Designing a nanobody against YedF

The site on the bacterial sulfurtransferase-like protein YedF poses a problem of mixed chemistry. Isoleucines on its strands lie beside an arginine and near acidic helix residues, so a binder has to cover hydrocarbon without stranding charges away from water or a partner. All structures and binding changes here come from computation, not from experiment.

Target sequence: MPMPDSETVLLIPRYGMGNAEPDLQLKVMSTYLKLLDENNLLPAIICFYTEGVKLTVEGSPVLDVLQSLEAKGVRIIVCVNCLTYYDLSDKFRVGIECGLTDIIEAQWHASKVLSL

Starting nanobody: QVQLQESGGGLVAAGGSLRLSCAASGNISSAYEMGWYRQAPGKERELVASIWSPHSIYYADSVKGRFTISRDNAKNTVYLAMASLKPEDTAVYYCAAGSIFNLGGGPLTADKYDYWGQGTQVTVSS

Predicted structure:
């Protein structure tokens, strides 16, 4: 059974990756996550906050891949205040609602933090 | 302080079923993984099952297909449904909770669980 990398935390603050047209940003994010899943490149924790929480809800193009990562032991935490801001609290479908204190704790315990 | 209380243990014939419950009281954070361990006489405590979310569940090979772990965050309760019980399942079953921030993904080792229940005896007669 593949084991997540206990030292890596991934931060996803946006509905996409990089700075470009929204379609390209989302396509690159989708491909990135798919490749992590397919190659078992598993961070210990993935944190979603601000606009990134939209990737964790019903209708997200990456929902299946996020659920697959979680099934492999990746811990997914989603900013509760950010879900509330976007009126998405009842629509998230992967991970656990957490506060900013939990995201800070993830960052402070990690040896490697990757922000996308 | 967080306290964990197991219930649902008892004596059951081989092939039977039991459902264990573990209620958490106090301020347990949502960033805790919950699990069940068991310890038979003269043996080391072993992980039976753990759960972070419905999509992140671990089972020991010896119970896979027979036991089901689930969690109700609204009630701060974790359950272990045990079916097709065997005499080898006889043990004291312990509920445990541990912060995900002490280790990355995957099942937590026993030394990473912050809170433990008192245990509930399960005895499976042949």
């Amino acid at each position: 059974m593949p084991m997540p990398d206990s030292e890596t935390v991934l931060l996803i603050p946006r509905y996409g990756m990089g700075n470009a047209e929204p379609d390209l940003q989302l396509k690159v994010m989708s491909t990135y996550l798919k490749l992590l899943d397919e190659n078992n490149l598993l961070p210990a924790i993935i944190c979603f906050y601000t606009e990134g929480v939209k990737l964790t809800v019903e209708g997200s193009p990456v929902l299946d891949v996020l659920q697959s990562l979680e099934a492999k032991g990746v811990r997914i935490i989603v900013c509760v205040n950010c879900l509330t801001y976007y009126d998405l609290s009842d629509k998230f479908r992967v991970g656990i609602e957490c506060g900013l204190t939990d995201i800070i704790e993830a960052q402070w315990h990690a040896s490697k933090v990757l922000s996308l | 302080q967080v306290q964990l209380q197991e219930s649902g243990g008892g004596l059951v014939a081989a092939g039977g079923s039991l459902r264990l419950s573990c209620a958490a009281s106090g301020n347990i954070s949502s960033a805790y993984e919950m699990g069940w361990y068991r310890q038979a006489p003269g043996k080391e405590r072993e992980l039976v099952a753990s759960i972070w979310s419905p999509h992140s569940i671990y089972y020991a090979d010896s119970v896979k297909g027979r036991f089901t772990i689930s969690r109700d965050n609204a009630k701060n309760t974790v359950y272990l449904a045990m079916a097709s019980l065997k005499p080898e399942d006889t043990a004291v079953y312990y509920c445990a909770a541990g912060s995900i921030f002490n280790l990355g993904g995957g099942p937590l080792t026993a030394d990473k669980y912050d809170y433990w229940g008192q245990g509930t005896q399960v005895t499976v007669s042949s």

Numbering is sequential along each chain and follows no antibody scheme. Initially, the binder's CDR1 pairs Glu33 with target Arg75, CDR2 gathers around target Glu70, and CDR3 covers target Ile45. Every mutation is in the binder, and every candidate is built on the running best.

The first candidate combines Ser30Gln and Gly106Thr. In CDR1, Ser30 hydrogen-bonds to the backbone of target Glu97; in CDR3, the Gly106 backbone bonds to target Arg75. The variant is predicted to keep about the same affinity. Gln30 rests on target Ile96 and Thr106 bonds to target Gly73 and Arg75, but CDR2 loses bonds to target Glu70 and Ala71. Gains and losses may cancel, and the starting design stays.

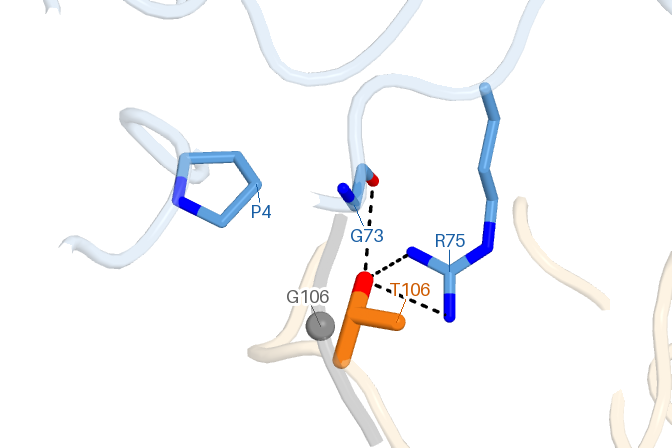
Gly106Thr near target Gly73 and Arg75, with the old residue gray, the new one orange and the target blue. Here and below, any dashes link polar atoms that lie close in one sampled model; some don't hold up in repeat predictions, and the text doesn't count them.

Ile100Glu and Phe101Asn alter CDR3, where Ile100 touches target Ile45 and Arg75, and Phe101 covers target Ile45, Asp102, Glu105 and Ala106. Predicted target engagement is reduced relative to the running best. No reliable pose emerges, possibly because polar side chains make poor cover for target Ile45.

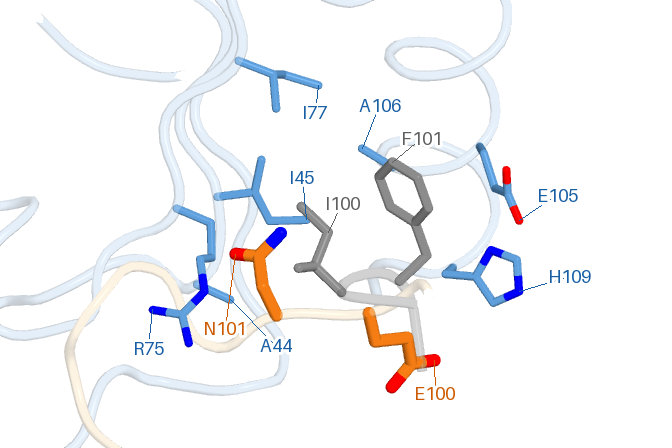
Ile100Glu and Phe101Asn with target Ile45, Arg75, Glu105 and Ala106.

In CDR2, Trp52Tyr comes with Ser56Ala. Trp52 bonds to target Glu70 and lies against Arg75, Ile77 and Ile96, while Ser56 bonds to target Arg75 and the Glu70 backbone. Computationally, this candidate binds more favorably than the running best, and both mutations are carried forward. Tyr52 retains much of the packing and bonds to the backbone of target Ile76; Ala56 simply rests on target Glu70. The new backbone bond may anchor the loop, though neither mutation is tested alone.

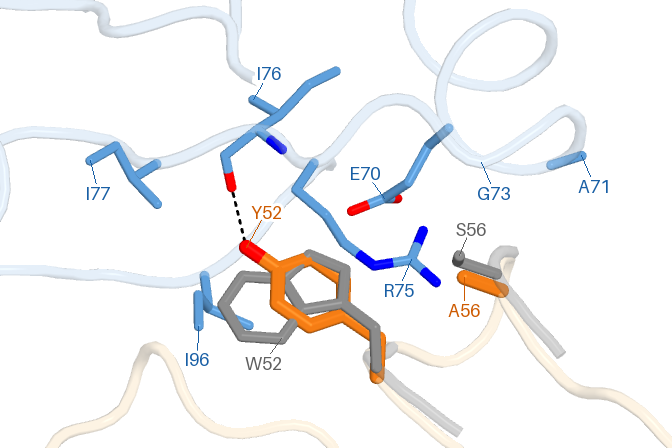
Trp52Tyr and Ser56Ala with target Glu70, Arg75, Ile76 and Ile96.

Next come Ala56Pro, Ile100Thr and Gly104Phe. Ala56 touches target Glu70, Ile100 meets target Ile45 and Arg75, and the Gly104 backbone in CDR3 bonds to target Ser6. This variant is expected to be a far weaker binder than the running best. Its placement is uncertain; lost packing or a distorted loop could be responsible.

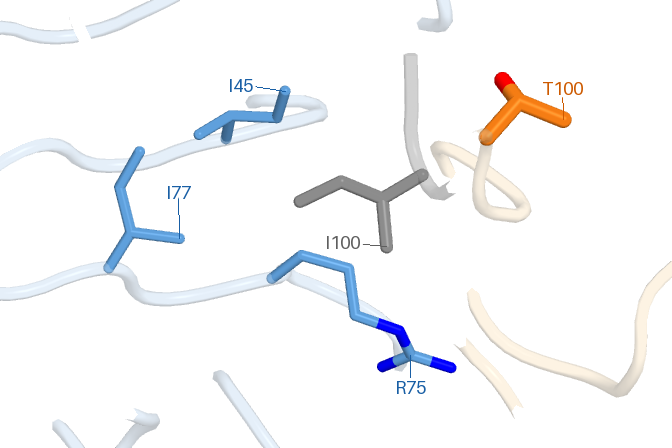
Ile100Thr with target Ile45, Arg75 and Ile77.

Ser53Thr adds a methyl group to a CDR2 residue that hydrogen-bonds to target Glu70. The variant loses predicted affinity and is set aside. Threonine keeps the hydroxyl, and without a dependable pose the contacts offer no explanation.

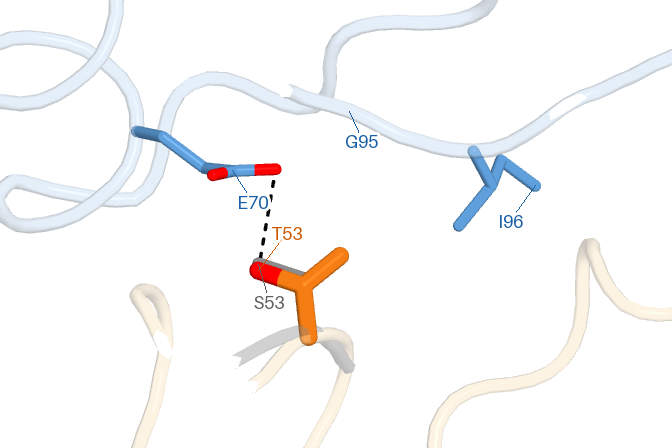
Ser53Thr with target Glu70, Gly95 and Ile96.

Phe101Ile replaces the ring spanning target Ile45, Asp102, Glu105 and Ala106. Modelled engagement is comparable to the running best, which stays. Ile101 contacts target Glu105 and His109, suggesting that an aliphatic group can serve along this helix about as well as a ring.

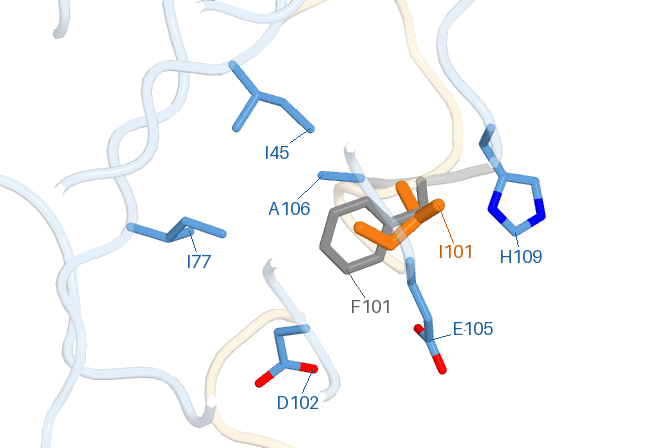
Phe101Ile with target Ile45, Glu105, Ala106 and His109.

Ala31Ile, His55Ile and Ile100Tyr involve all three loops. Ala31 grazes target Ile96 and Asp102, His55 bonds to target Gln67, and Ile100 sits on target Ile45 and Arg75. In the calculation, this candidate binds far less favorably, with no clear pose. Isoleucine cannot supply the histidine's hydrogen bond, and the larger residues may crowd the interface, but these effects cannot be separated.

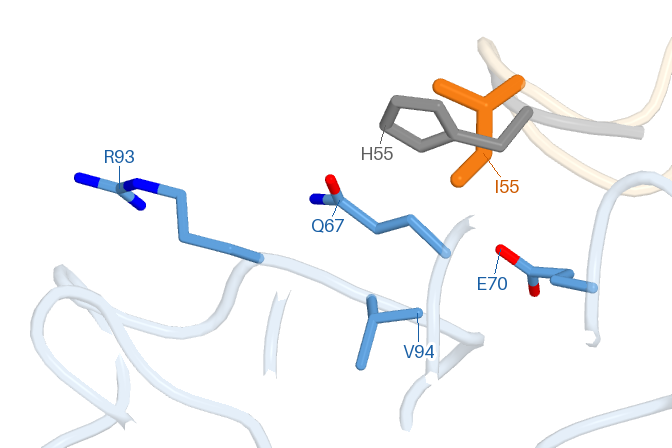
His55Ile with target Gln67, Glu70 and Arg93.

Tyr58Asn changes a CDR2 residue with no lasting target contact. The variant is predicted to be about as effective a binder as the running best, and is not adopted. Asn58 also finds no steady partner, consistent with a position outside the interface.

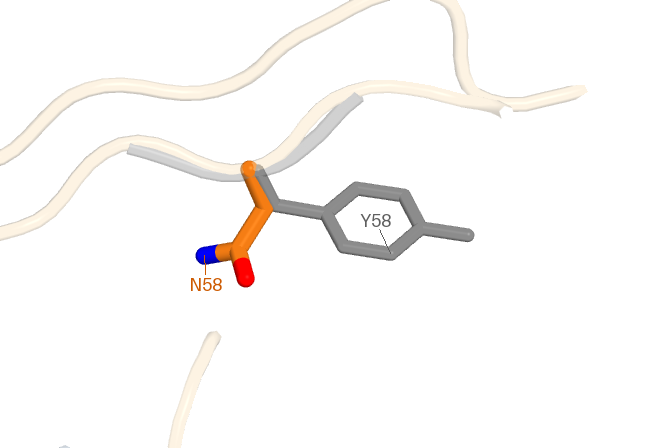
Tyr58Asn, with no target residue near enough to draw.

Ala56Tyr and Pro107Asp replace residues that lean on target Glu70 and Arg75, from CDR2 and CDR3 respectively. The variant loses a great deal of predicted affinity and cannot be placed reliably. Tyrosine may be too bulky beside target Glu70, or losing proline may loosen CDR3; offering the arginine an acid is not enough in this pair.

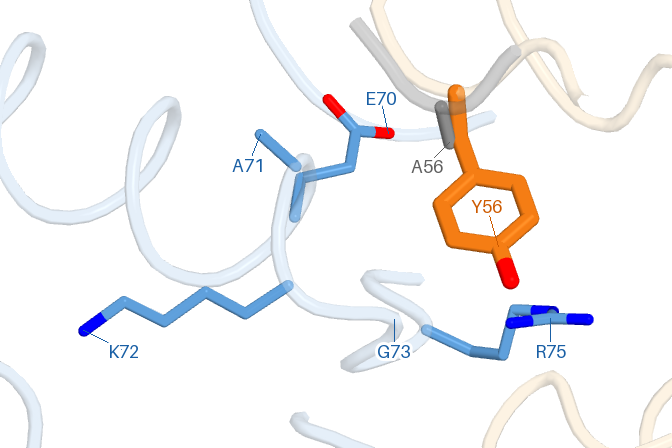
Ala56Tyr with target Glu70, Ala71 and Arg75.

Ala31Pro acts in CDR1, where alanine only brushes target Ile96 and Asp102. Computed engagement improves, making this the running best. Pro31 settles against target Ile77 and Asp102, and binder Glu33 gains packing against target Arg75. The ring probably fills spare space while restraining the loop.

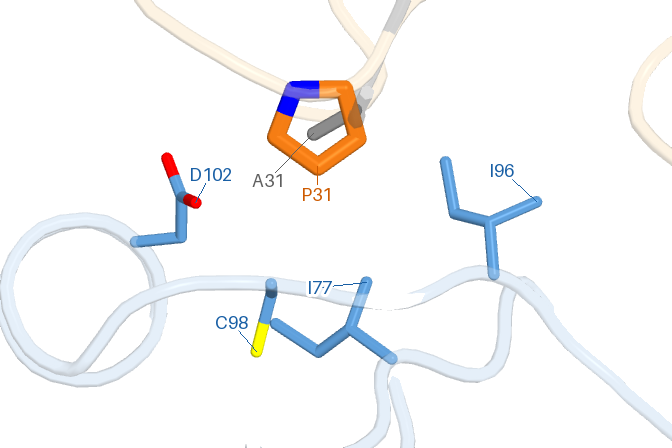
Ala31Pro with target Ile77, Ile96, Cys98 and Asp102.

Ser30Asp, Pro31Gly and Ile100His come together. Ser30 lightly touches target Asp102 and Glu105, Pro31 meets target Ile77 and Asp102, and Ile100 covers target Ile45 and Arg75. Computationally, binding is far less favorable, and no trustworthy pose results. An acid near acids, a more flexible CDR1 and lost hydrophobic cover are all plausible causes.

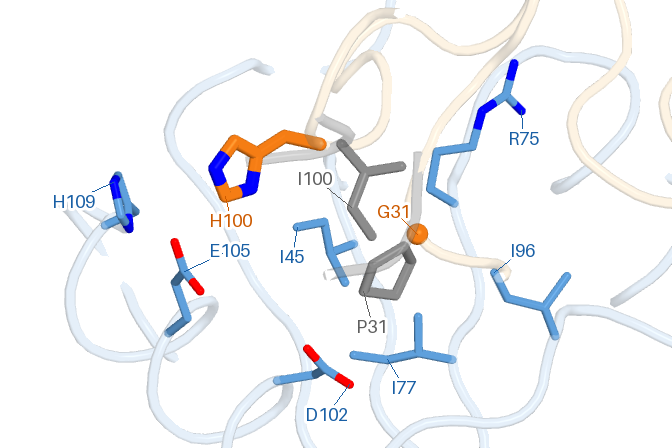
Ile100His and Pro31Gly with target Ile45, Arg75, Ile77 and Asp102.

Ile100Leu, alone, moves a branch in the side chain lying on target Ile45 and Arg75. This variant is modelled as a far weaker binder, without a well-defined pose. Since the two residues share size and hydrophobic character, the position appears to depend on isoleucine's shape.

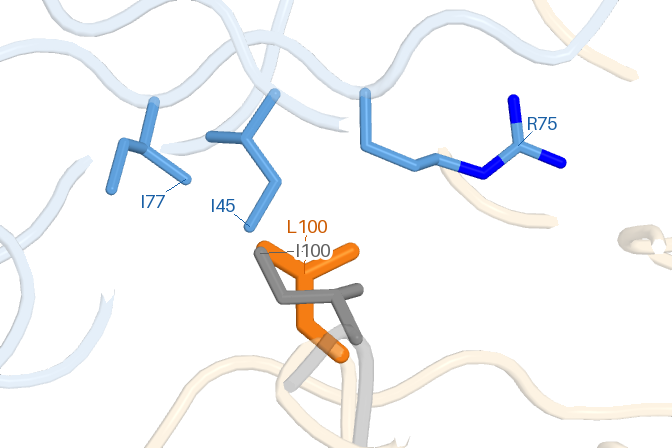
Ile100Leu with target Ile45, Arg75 and Ile77.

Gly104Leu adds a side chain in CDR3 where the running best has no persistent target contact. The variant gains predicted affinity and is carried forward. Leu104 reaches target Val9, Ile45 and His109, likely burying nonpolar surface that glycine leaves open.

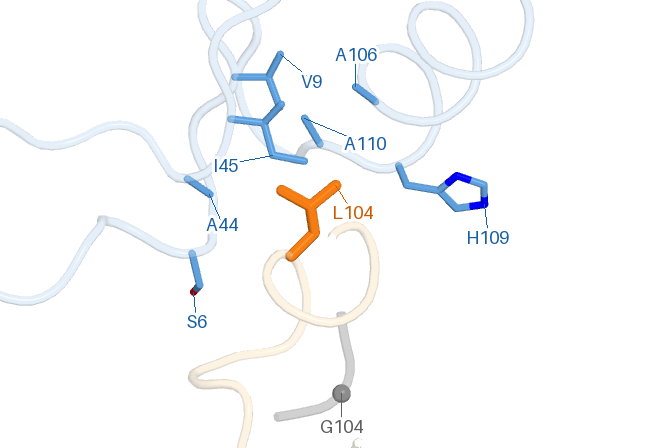
Gly104Leu with target Val9, Ile45, His109 and Ala110.

Ser29Asn, Tyr58Asn and Pro107Arg lie at the margins. Ser29 in CDR1 skims target Asp102, and the other two now lack steady partners. Predicted engagement improves relative to the running best, and all three are kept. The contacts are essentially unchanged and do not explain the gain.

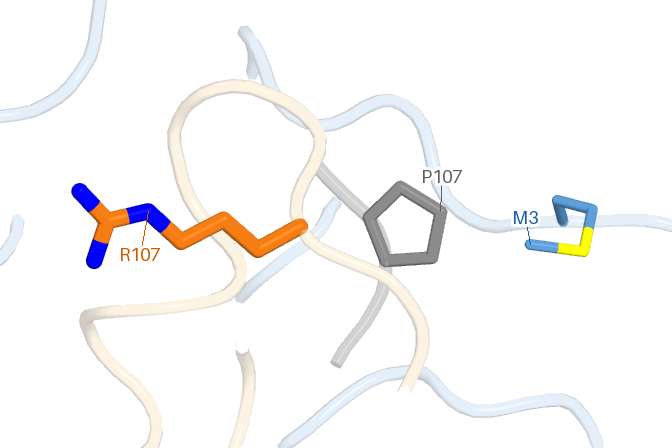
Pro107Arg with target Met3.

Pro31Thr removes the ring that rests on target Ile77 and Asp102. Computed binding is far less favorable, so proline stays. Thr31 keeps target Asp102 but loses Ile77, while binder Ser30 switches its hydrogen bond from target Asp102 to the Glu97 backbone. This suggests that proline both supplies packing and positions its neighbor.

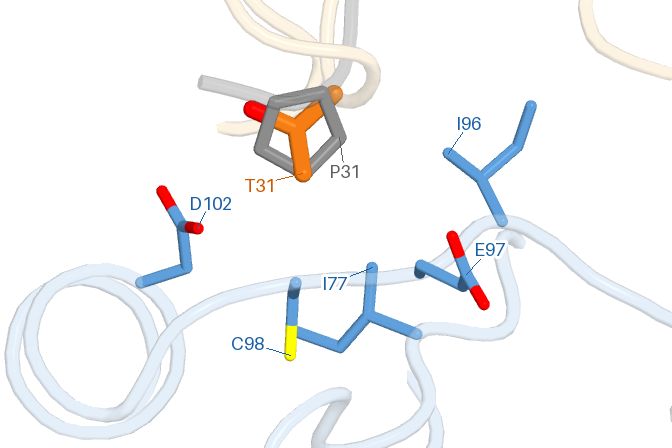
Pro31Thr with target Ile77, Glu97 and Asp102.

Ser53Thr and Phe101Ile return alongside Gly98Ala in CDR3. Ser53 bonds to target Glu70, Phe101 covers target Ile45 and the adjoining helix, and Gly98 has no stable contact. The variant is predicted to be a stronger binder and becomes the running best. Thr53 keeps the bond and adds packing on target Glu70 and Gly95, Ile101 meets target Glu105, Ala106 and His109, and Ala98 gains no partner. Binder Pro31 also reaches target Ile96 and Cys98, and binder Ile100 reaches target Ile77. Neither returning mutation helps alone in an earlier design, so the gain may reflect Ala98, the combination or the changed background.

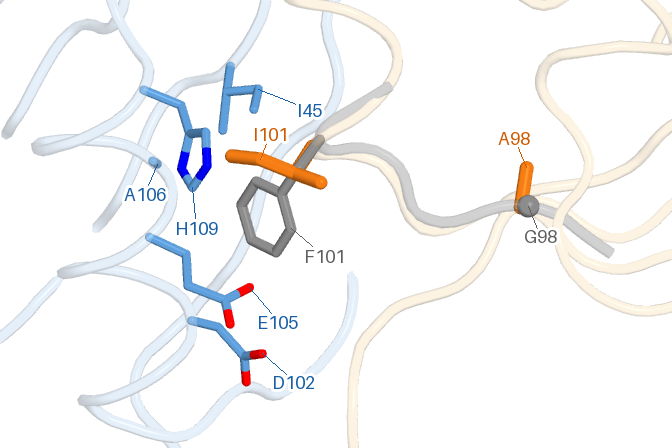
Phe101Ile and Gly98Ala with target Ile45, Glu105, Ala106 and His109.

This candidate is the overall best, with a confidently modelled interface and far better predicted binding than the start. It carries Ser29Asn, Ala31Pro, Trp52Tyr, Ser53Thr, Ser56Ala, Tyr58Asn, Gly98Ala, Phe101Ile, Gly104Leu and Pro107Arg.

Final sequence: QVQLQESGGGLVAAGGSLRLSCAASGNINSPYEMGWYRQAPGKERELVASIYTPHAINYADSVKGRFTISRDNAKNTVYLAMASLKPEDTAVYYCAAASIINLLGGRLTADKYDYWGQGTQVTVSS

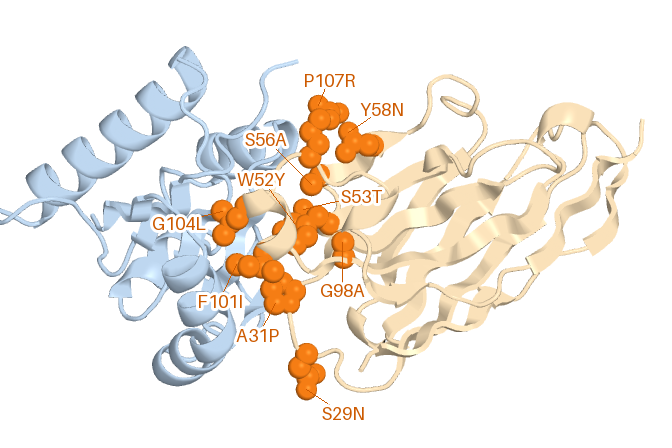
The final complex, with the target pale blue, the binder pale orange and side chains that differ from the start as orange spheres.

The predictions favor closely fitted hydrocarbon over this target's strands. The clearest cases are binder Pro31 against target Ile77, binder Ile100 against target Ile45 and Arg75, and binder Leu104 against target Val9, Ile45 and His109. Binder position 101 accepts either phenylalanine or isoleucine. In CDR2, the favored pair is Tyr52, bonding to the target Ile76 backbone, with a small Ala56. Polar contacts surround this core in the final model, although their separate contributions are untested: binder Ser30, Glu33, Thr53 and His55 meet target Asp102, Arg75, Glu70 and Gln67, respectively.

The predictions argue against replacing binder Ile100, even with leucine, or giving up Pro31. Proline or tyrosine at binder position 56 and added acids also look unpromising, though they appear only in combinations. Extra hydrogen bonds need not raise predicted affinity, and a mutation that is unfavorable alone may still fit in another background.